# A minibinder on the helices of YmcA

The surface covered by this 63-residue minibinder is helical, with hydrophobic patches among charged and polar side chains. It belongs to YmcA, a Bacillaceae regulator of sporulation, competence and biofilm development.

Target sequence: MSYSTEDILKQAEALADDMGNLDEIEHFHQLEAKLNENKKVQTYINQIKMKQKQAVNLQAYGKREAQQQMEKEIDEIQEKIDGIPVVQEFKESQVVTNHILQSITQNIQHTVFKDDEADK

Starting binder: QEVNLPRRRLTSRREAAAYFAEAPPEAFLLSLGPFGRFVVERARYRSEILGDPSALDGVFVVR

Here is the predicted structure of the unmutated complex.
Amino acid sequence: MSYSTEDILKQAEALADDMGNLDEIEHFHQLEAKLNENKKVQTYINQIKMKQKQAVNLQAYGKREAQQQMEKEIDEIQEKIDGIPVVQEFKESQVVTNHILQSITQNIQHTVFKDDEADK
Amino acid sequence: QEVNLPRRRLTSRREAAAYFAEAPPEAFLLSLGPFGRFVVERARYRSEILGDPSALDGVFVVR
Repeated sequence: MSYSTEDILKQAEALADDMGNLDEIEHFHQLEAKLNENKKVQTYINQIKMKQKQAVNLQAYGKREAQQQMEKEIDEIQEKIDGIPVVQEFKESQVVTNHILQSITQNIQHTVFKDDEADK
Repeated sequence: QEVNLPRRRLTSRREAAAYFAEAPPEAFLLSLGPFGRFVVERARYRSEILGDPSALDGVFVVR
């Protein structure tokens, strides 16, 4: 029940981190919303999804050369998506946001769910 | 999309901690829109179909 000066400082640092994490998650969603409204991006996504289904069928029937050609076509469409500046911004934000979510998940599991003392 | 963020600015550590502590991890992952899901699906395809597990590095994992 006692709190040292060091504990108070750690709590202040945790608050600043939490507020920064919320800002980053909001930024991620703003970038995603821009991409989801872009009809050309959505068309490219649908083309890749269809070609991926075709490539899986070709792989299943052992048609390796045809599968490799399909993958080349998929890569060409992916390059068009990757050439869009806001897509690059989204990918950078995704990496940061993923780390934040993993940290939040680890903190929740440590504090709330299970006492796994048998392993310690 | 705004659904996945607090409706008001959180102004204290206690509010922020309570928000993140009560939100299940699946809720954060399920908030992905079409483009976010596409990125995850592409990474899974490269890993599972093309045999490149490094494709999952730094990508949200969706169960």

Every structure and every effect on binding here is computed, not measured. Each design modifies the incumbent, the best binder so far. Target residues are labelled as such, and all others belong to the binder.

## The first helix

F20 rests against target I25 and I104, while R44, in the second helix, has no lasting contact. How should F20L/R44A rank against the starting binder?

Prediction: Below it. The binder shifts, L20 meets target I104 and I108, and the salt bridge from E41 to target K49 disappears. Losing the aromatic ring may unsettle the fit, but neither substitution is tested alone.

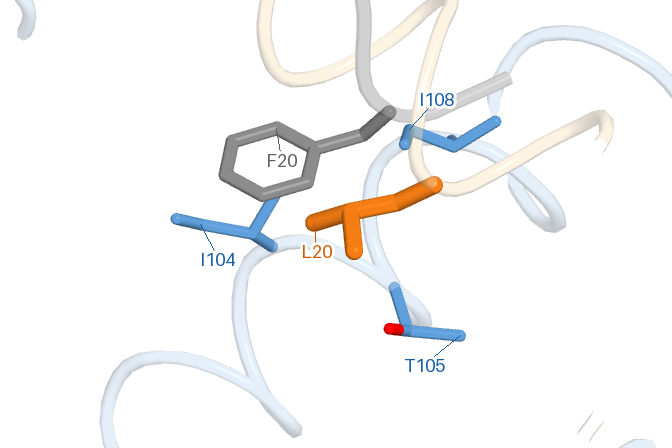
F20L by target I104, T105 and I108, with the old binder overlaid on the new pose (old side chain gray, new orange, target blue). Only one of the repeated predictions is pictured each time, with dashes for its possible hydrogen bonds; the text goes by what most predictions agree on, which may be fewer bonds.

P24 makes no consistent contact with the target. Does P24L leave predicted binding increased, decreased or unchanged?

Prediction: Greatly increased, and this design becomes the incumbent. The binder repositions, with L24 among target A12, L15, A16, M19, L101, I104 and T105. Leucine probably fills a hydrophobic pocket that proline left unused, and removing proline may also suit the helix.

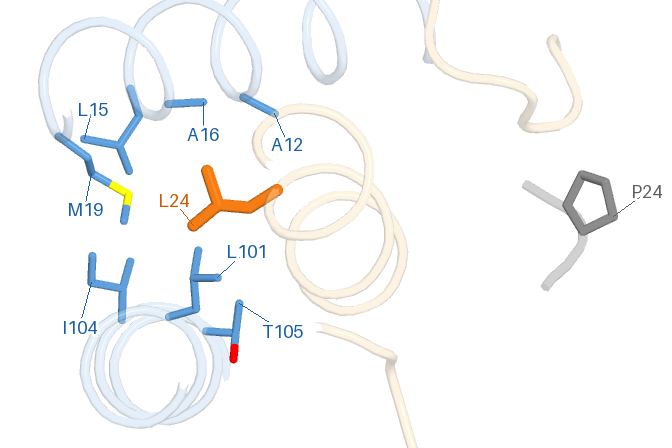
P24L by target A12, L15, A16, M19, L101, I104 and T105, with the old binder overlaid on the new pose.

## The second helix and C-terminal loop

In the loop, G58 forms a backbone hydrogen bond with target Q94. Is G58N expected to undermine what the incumbent does well?

Prediction: No, it keeps pace but is not adopted. N58 preserves that bond, and its side chain appears to add little.

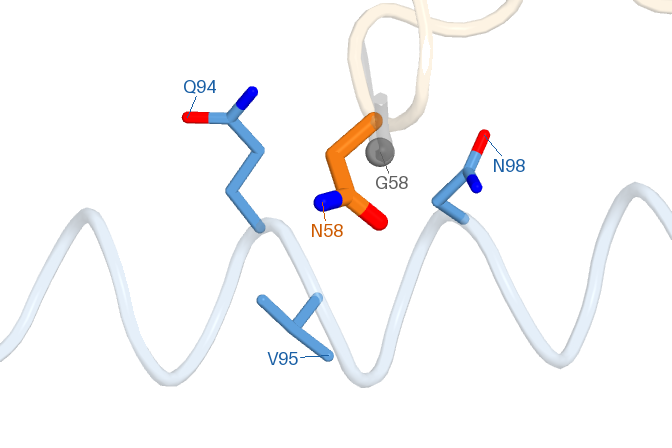
G58N beside target Q94, V95 and N98.

L50, in the second helix, leans on target E71. Is L50T likely to hurt the modelled interaction?

Prediction: No, it probably stays the same. T50 has no stable target contact, which suggests that leucine against this charged residue contributes little.

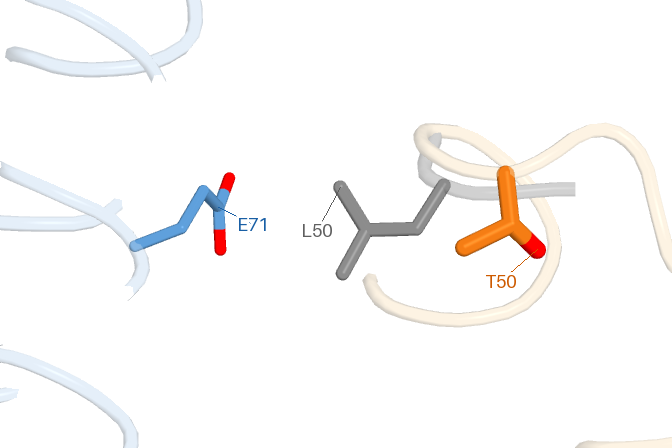
L50T beside target E71.

G36, early in the same helix, makes a backbone hydrogen bond to target E32. Where should G36Y rank against the incumbent?

Prediction: Below it. Y36 keeps the bond and adds packing against target F28, F90 and Q94, so the contacts alone do not explain the drop. A bulky ring may strain this close backbone approach.

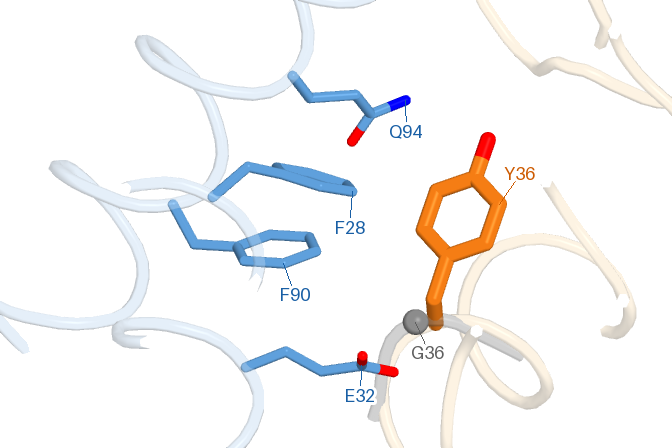
G36Y with target F28, E32, F90 and Q94.

## The loops and their neighboring helices

S12, just before the first helix, only grazes target Y3, and G58 has its backbone bond to target Q94. Is predicted binding increased, decreased or unchanged by S12W/G58L?

Prediction: Decreased. W12 lies against target T5 and I8, while L58 loses the bond and merely brushes target Q94 and V95. Either substitution could be responsible.

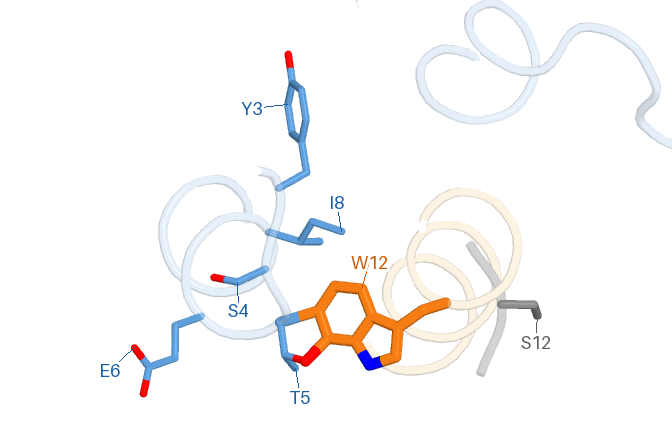
S12W near target Y3, S4, T5, E6 and I8.

L24 occupies the pocket that includes target A12, L15, M19 and L101. Does L24V undermine the incumbent's predicted binding?

Prediction: No, it holds level, and leucine stays. V24 reaches only target A12 and L15. A smaller hydrophobic group may suffice, or much of the earlier gain may come from removing proline.

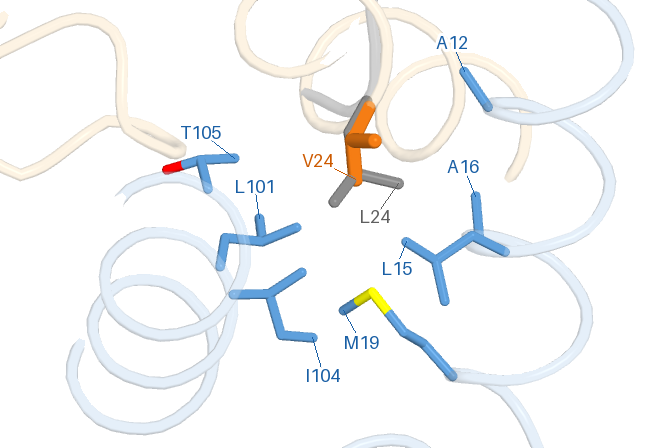
L24V by target A12, L15, A16, M19, L101, I104 and T105.

Binder F28, in the first helix, presses against target F28, T97 and L101. Would F28G be expected to hurt the interaction?

Prediction: Yes, it likely does. G28 is left with a faint touch on target A16. Glycine removes hydrophobic packing and may also loosen the helix.

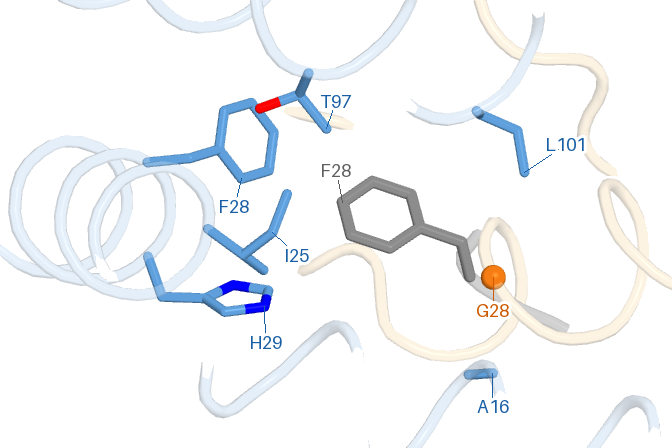
Binder F28G near target A16, I25, F28, H29, T97 and L101.

V3, in the N-terminal loop, contacts target L9. How should V3M rank against the incumbent?

Prediction: Level with it. M3 touches target L9 and E13, while R8 loses its backbone bonds to target T5. The loop seems to trade contacts without net benefit.

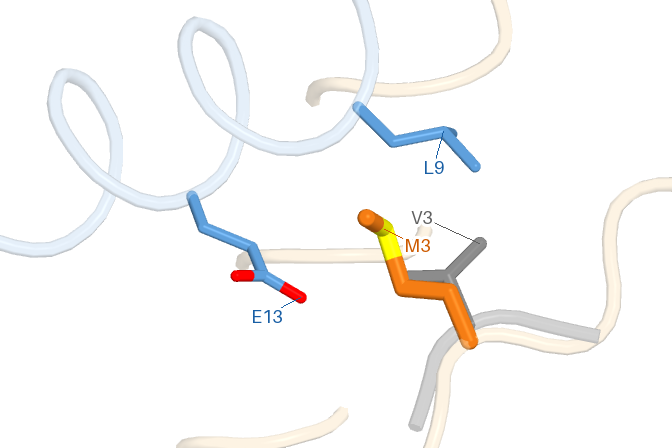
V3M beside target L9 and E13.

L32, between the helices, touches target F28, and F38, in the second helix, meets target I45, I48 and I81. Does L32F/F38Y raise, lower or preserve predicted binding?

Prediction: It preserves it. F32 still meets target F28, while Y38 exchanges contact with target I81 for a hydrogen bond to target Q78. Both substitutions plausibly retain enough hydrophobic packing.

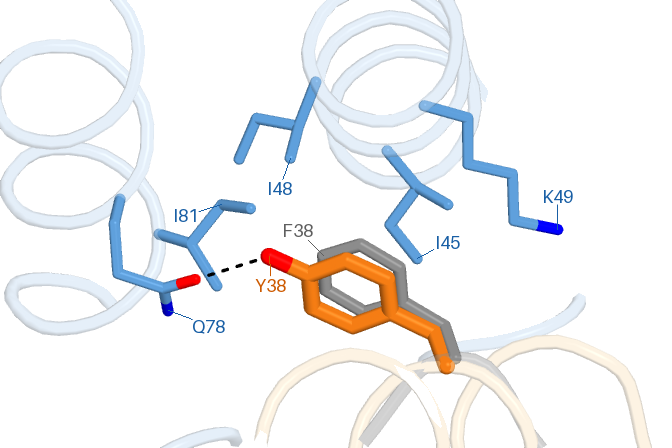
F38Y with target I45, I48, K49, Q78 and I81.

A18, in the first helix, scarcely reaches target Q109. Is A18L predicted to undermine the incumbent?

Prediction: No, it keeps pace. L18 settles against target Q109, but A17 loses that contact and R14 loses a salt bridge to target D116, perhaps cancelling any gain.

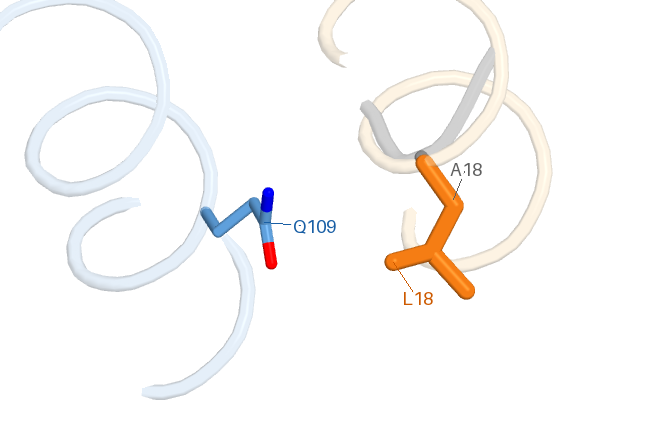
A18L beside target Q109.

S12 has only its glancing contact with target Y3. Is S12F likely to harm the modelled interaction?

Prediction: Yes, probably. F12 meets target I8 and Q11. R8 loses its bonds to target T5, but neutral designs lose them too, so that explains little. Together with the tryptophan design, this suggests that large aromatics fit poorly here.

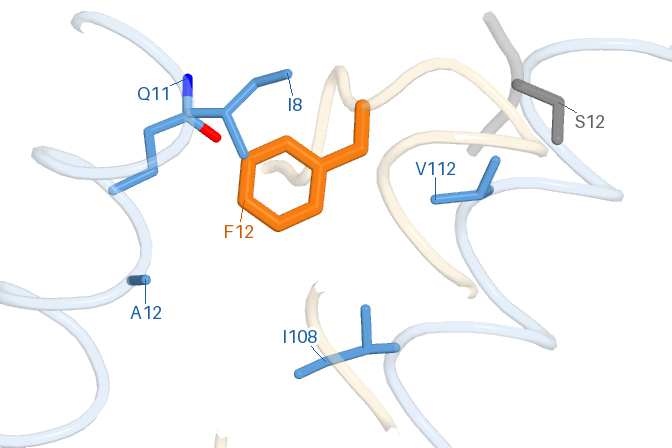
S12F near target I8, Q11, A12, I108 and V112, with the old binder overlaid on the new pose.

G36 bonds through its backbone to target E32, and L50 rests on target E71. Where should G36K/L50N rank relative to the incumbent?

Prediction: Below it. K36 keeps the bond and contacts target F28 and F90, while N50 hydrogen-bonds to target E71. Since G36Y fares worse and L50T is tolerated, losing glycine is the likelier cause, though it is not isolated here.

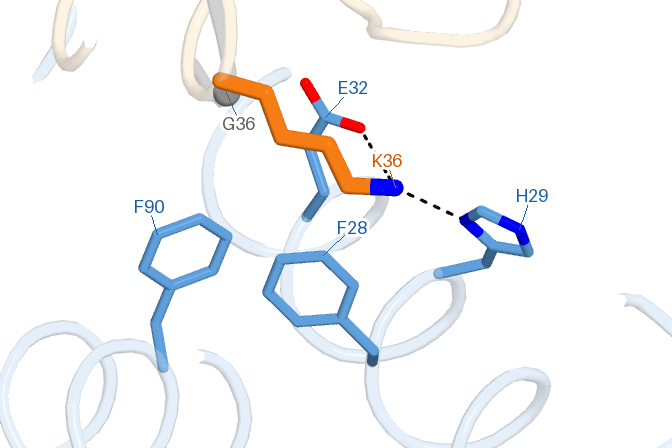
G36K with target F28, H29, E32 and F90.

R7, in the N-terminal loop, lies along target L9. With R7Y, is predicted binding increased, decreased or unchanged?

Prediction: Unchanged. Y7 touches target T5 instead, and nearby contacts rearrange, again suggesting an adaptable loop. The incumbent still carries only P24L.

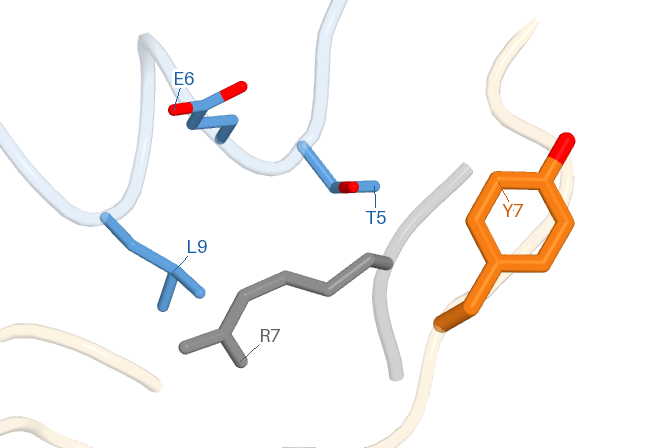
R7Y near target T5, E6 and L9.

In the C-terminal loop, G58 has its backbone bond to target Q94, and V59 skims target Q94 and N98. Is G58N/V59N expected to undermine the incumbent's strengths?

Prediction: No, it builds on them and becomes the incumbent. N58 keeps the backbone bond, contacts target V95 and N98, and hydrogen-bonds to the latter. N59 hydrogen-bonds to target Q94, while V61 and V62 reach target Q102 and T105, respectively. Amides both donate and accept hydrogen bonds, which probably suits this amide-rich surface. As G58N alone is neutral, the gain appears to need V59N, by itself or in partnership.

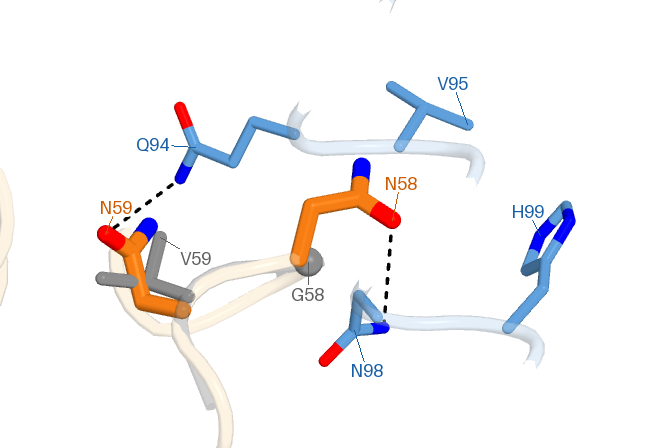
G58N/V59N beside target Q94, V95, N98 and H99.

## The first helix's contact face and position 59

F20 now sits among target I8, Q11, A12, L15 and I108, and A27 touches target E13. Is F20Y/A27Y likely to hurt the modelled interaction?

Prediction: No, it probably stays the same, and neither substitution is kept. Y20 retains those neighbors and hydrogen-bonds to the backbone of target Q11. Y27 spreads over target L9, A12 and E13. There seems to be room for both, with little to gain.

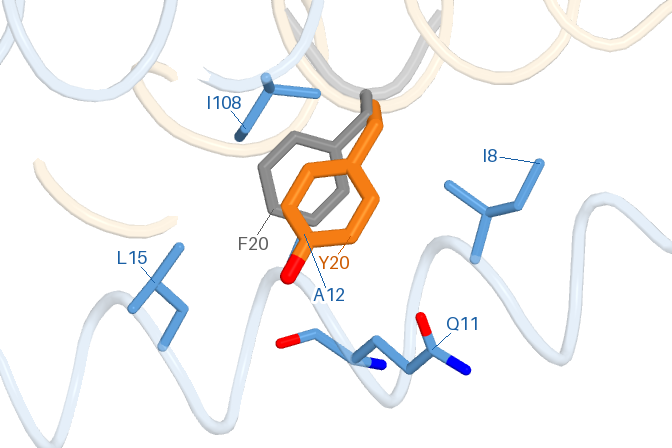
F20Y with target I8, Q11, A12, L15 and I108.

A27 contacts target E13, and N59 hydrogen-bonds to target Q94. How should A27H/N59Q rank against the incumbent?

Prediction: Below it. H27 touches target A12 and E13 and bonds to the backbone of target L9. Q59 still bonds to target Q94, but V62 leaves target T105. The longer amide may displace the loop, although histidine could also be responsible.

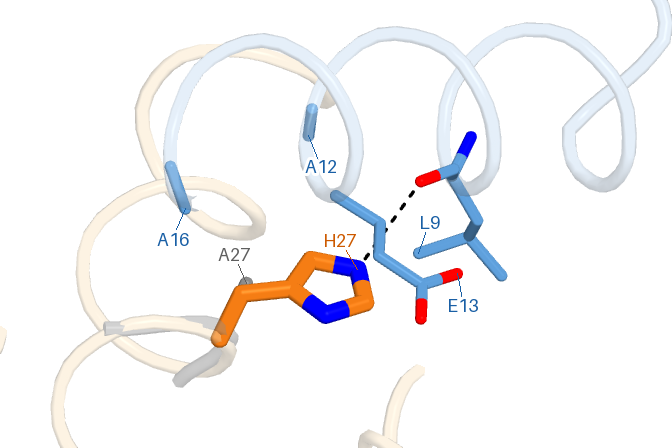
A27H near target L9, A12, E13 and A16.

A21 rests against target T105 and Q109, and N59 has its bond to target Q94. Does A21V/N59L leave predicted binding increased, decreased or unchanged?

Prediction: Decreased. V21 adds contact with target I108, but A17 and L24 lose target Q109 and T105, respectively. L59 only grazes target Q94 and N98, and N58 loses its hydrogen bond to target N98. Both helix crowding and a weakened polar network are plausible causes.

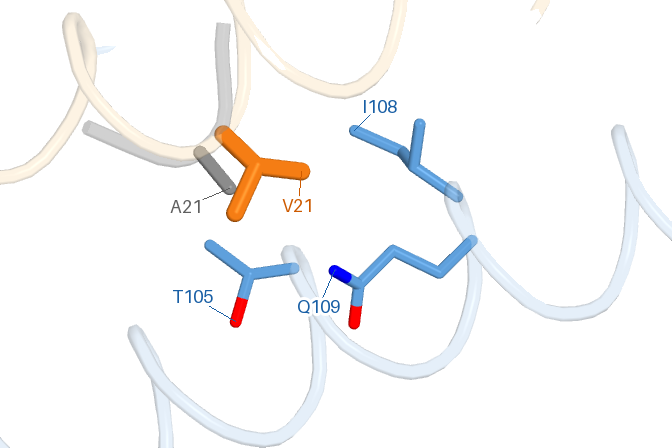
A21V beside target T105, I108 and Q109.

## The whole interface

The best design is P24L/G58N/V59N. It has a confidently modelled interface and is predicted to bind far better than the starting binder.

Its sequence: QEVNLPRRRLTSRREAAAYFAEALPEAFLLSLGPFGRFVVERARYRSEILGDPSALDNNFVVR

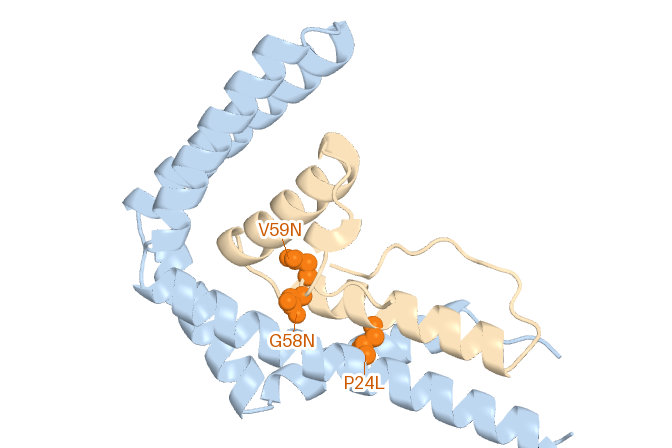
The final complex, with the target pale blue, the binder pale orange and the P24L/G58N/V59N side chains as orange spheres.

On the first helix, the predictions favor an aliphatic side chain at position 24, leucine or valine, facing target A12 and L15. They also favor keeping F28 against target F28 and T97, while position 20 accommodates phenylalanine or tyrosine. In the C-terminal loop, they prefer paired asparagines at 58 and 59, within hydrogen-bonding reach of target Q94 and N98.

On the second helix, they favor glycine at 36, beside target E32, and accept phenylalanine or tyrosine at 38. F35 sits in a hydrophobic cluster that includes target L35, I45 and F90, and R42 hydrogen-bonds to target Q52 and Q78, though neither is tested by substitution.

The predictions argue against proline at 24, glycine at 28, large side chains at 36 and bulky aromatics at 12, and more tentatively against replacing N59. The substitutions tried singly at 3, 7, 18 and 50 make little difference, and extra contacts alone are no sign of better predicted binding.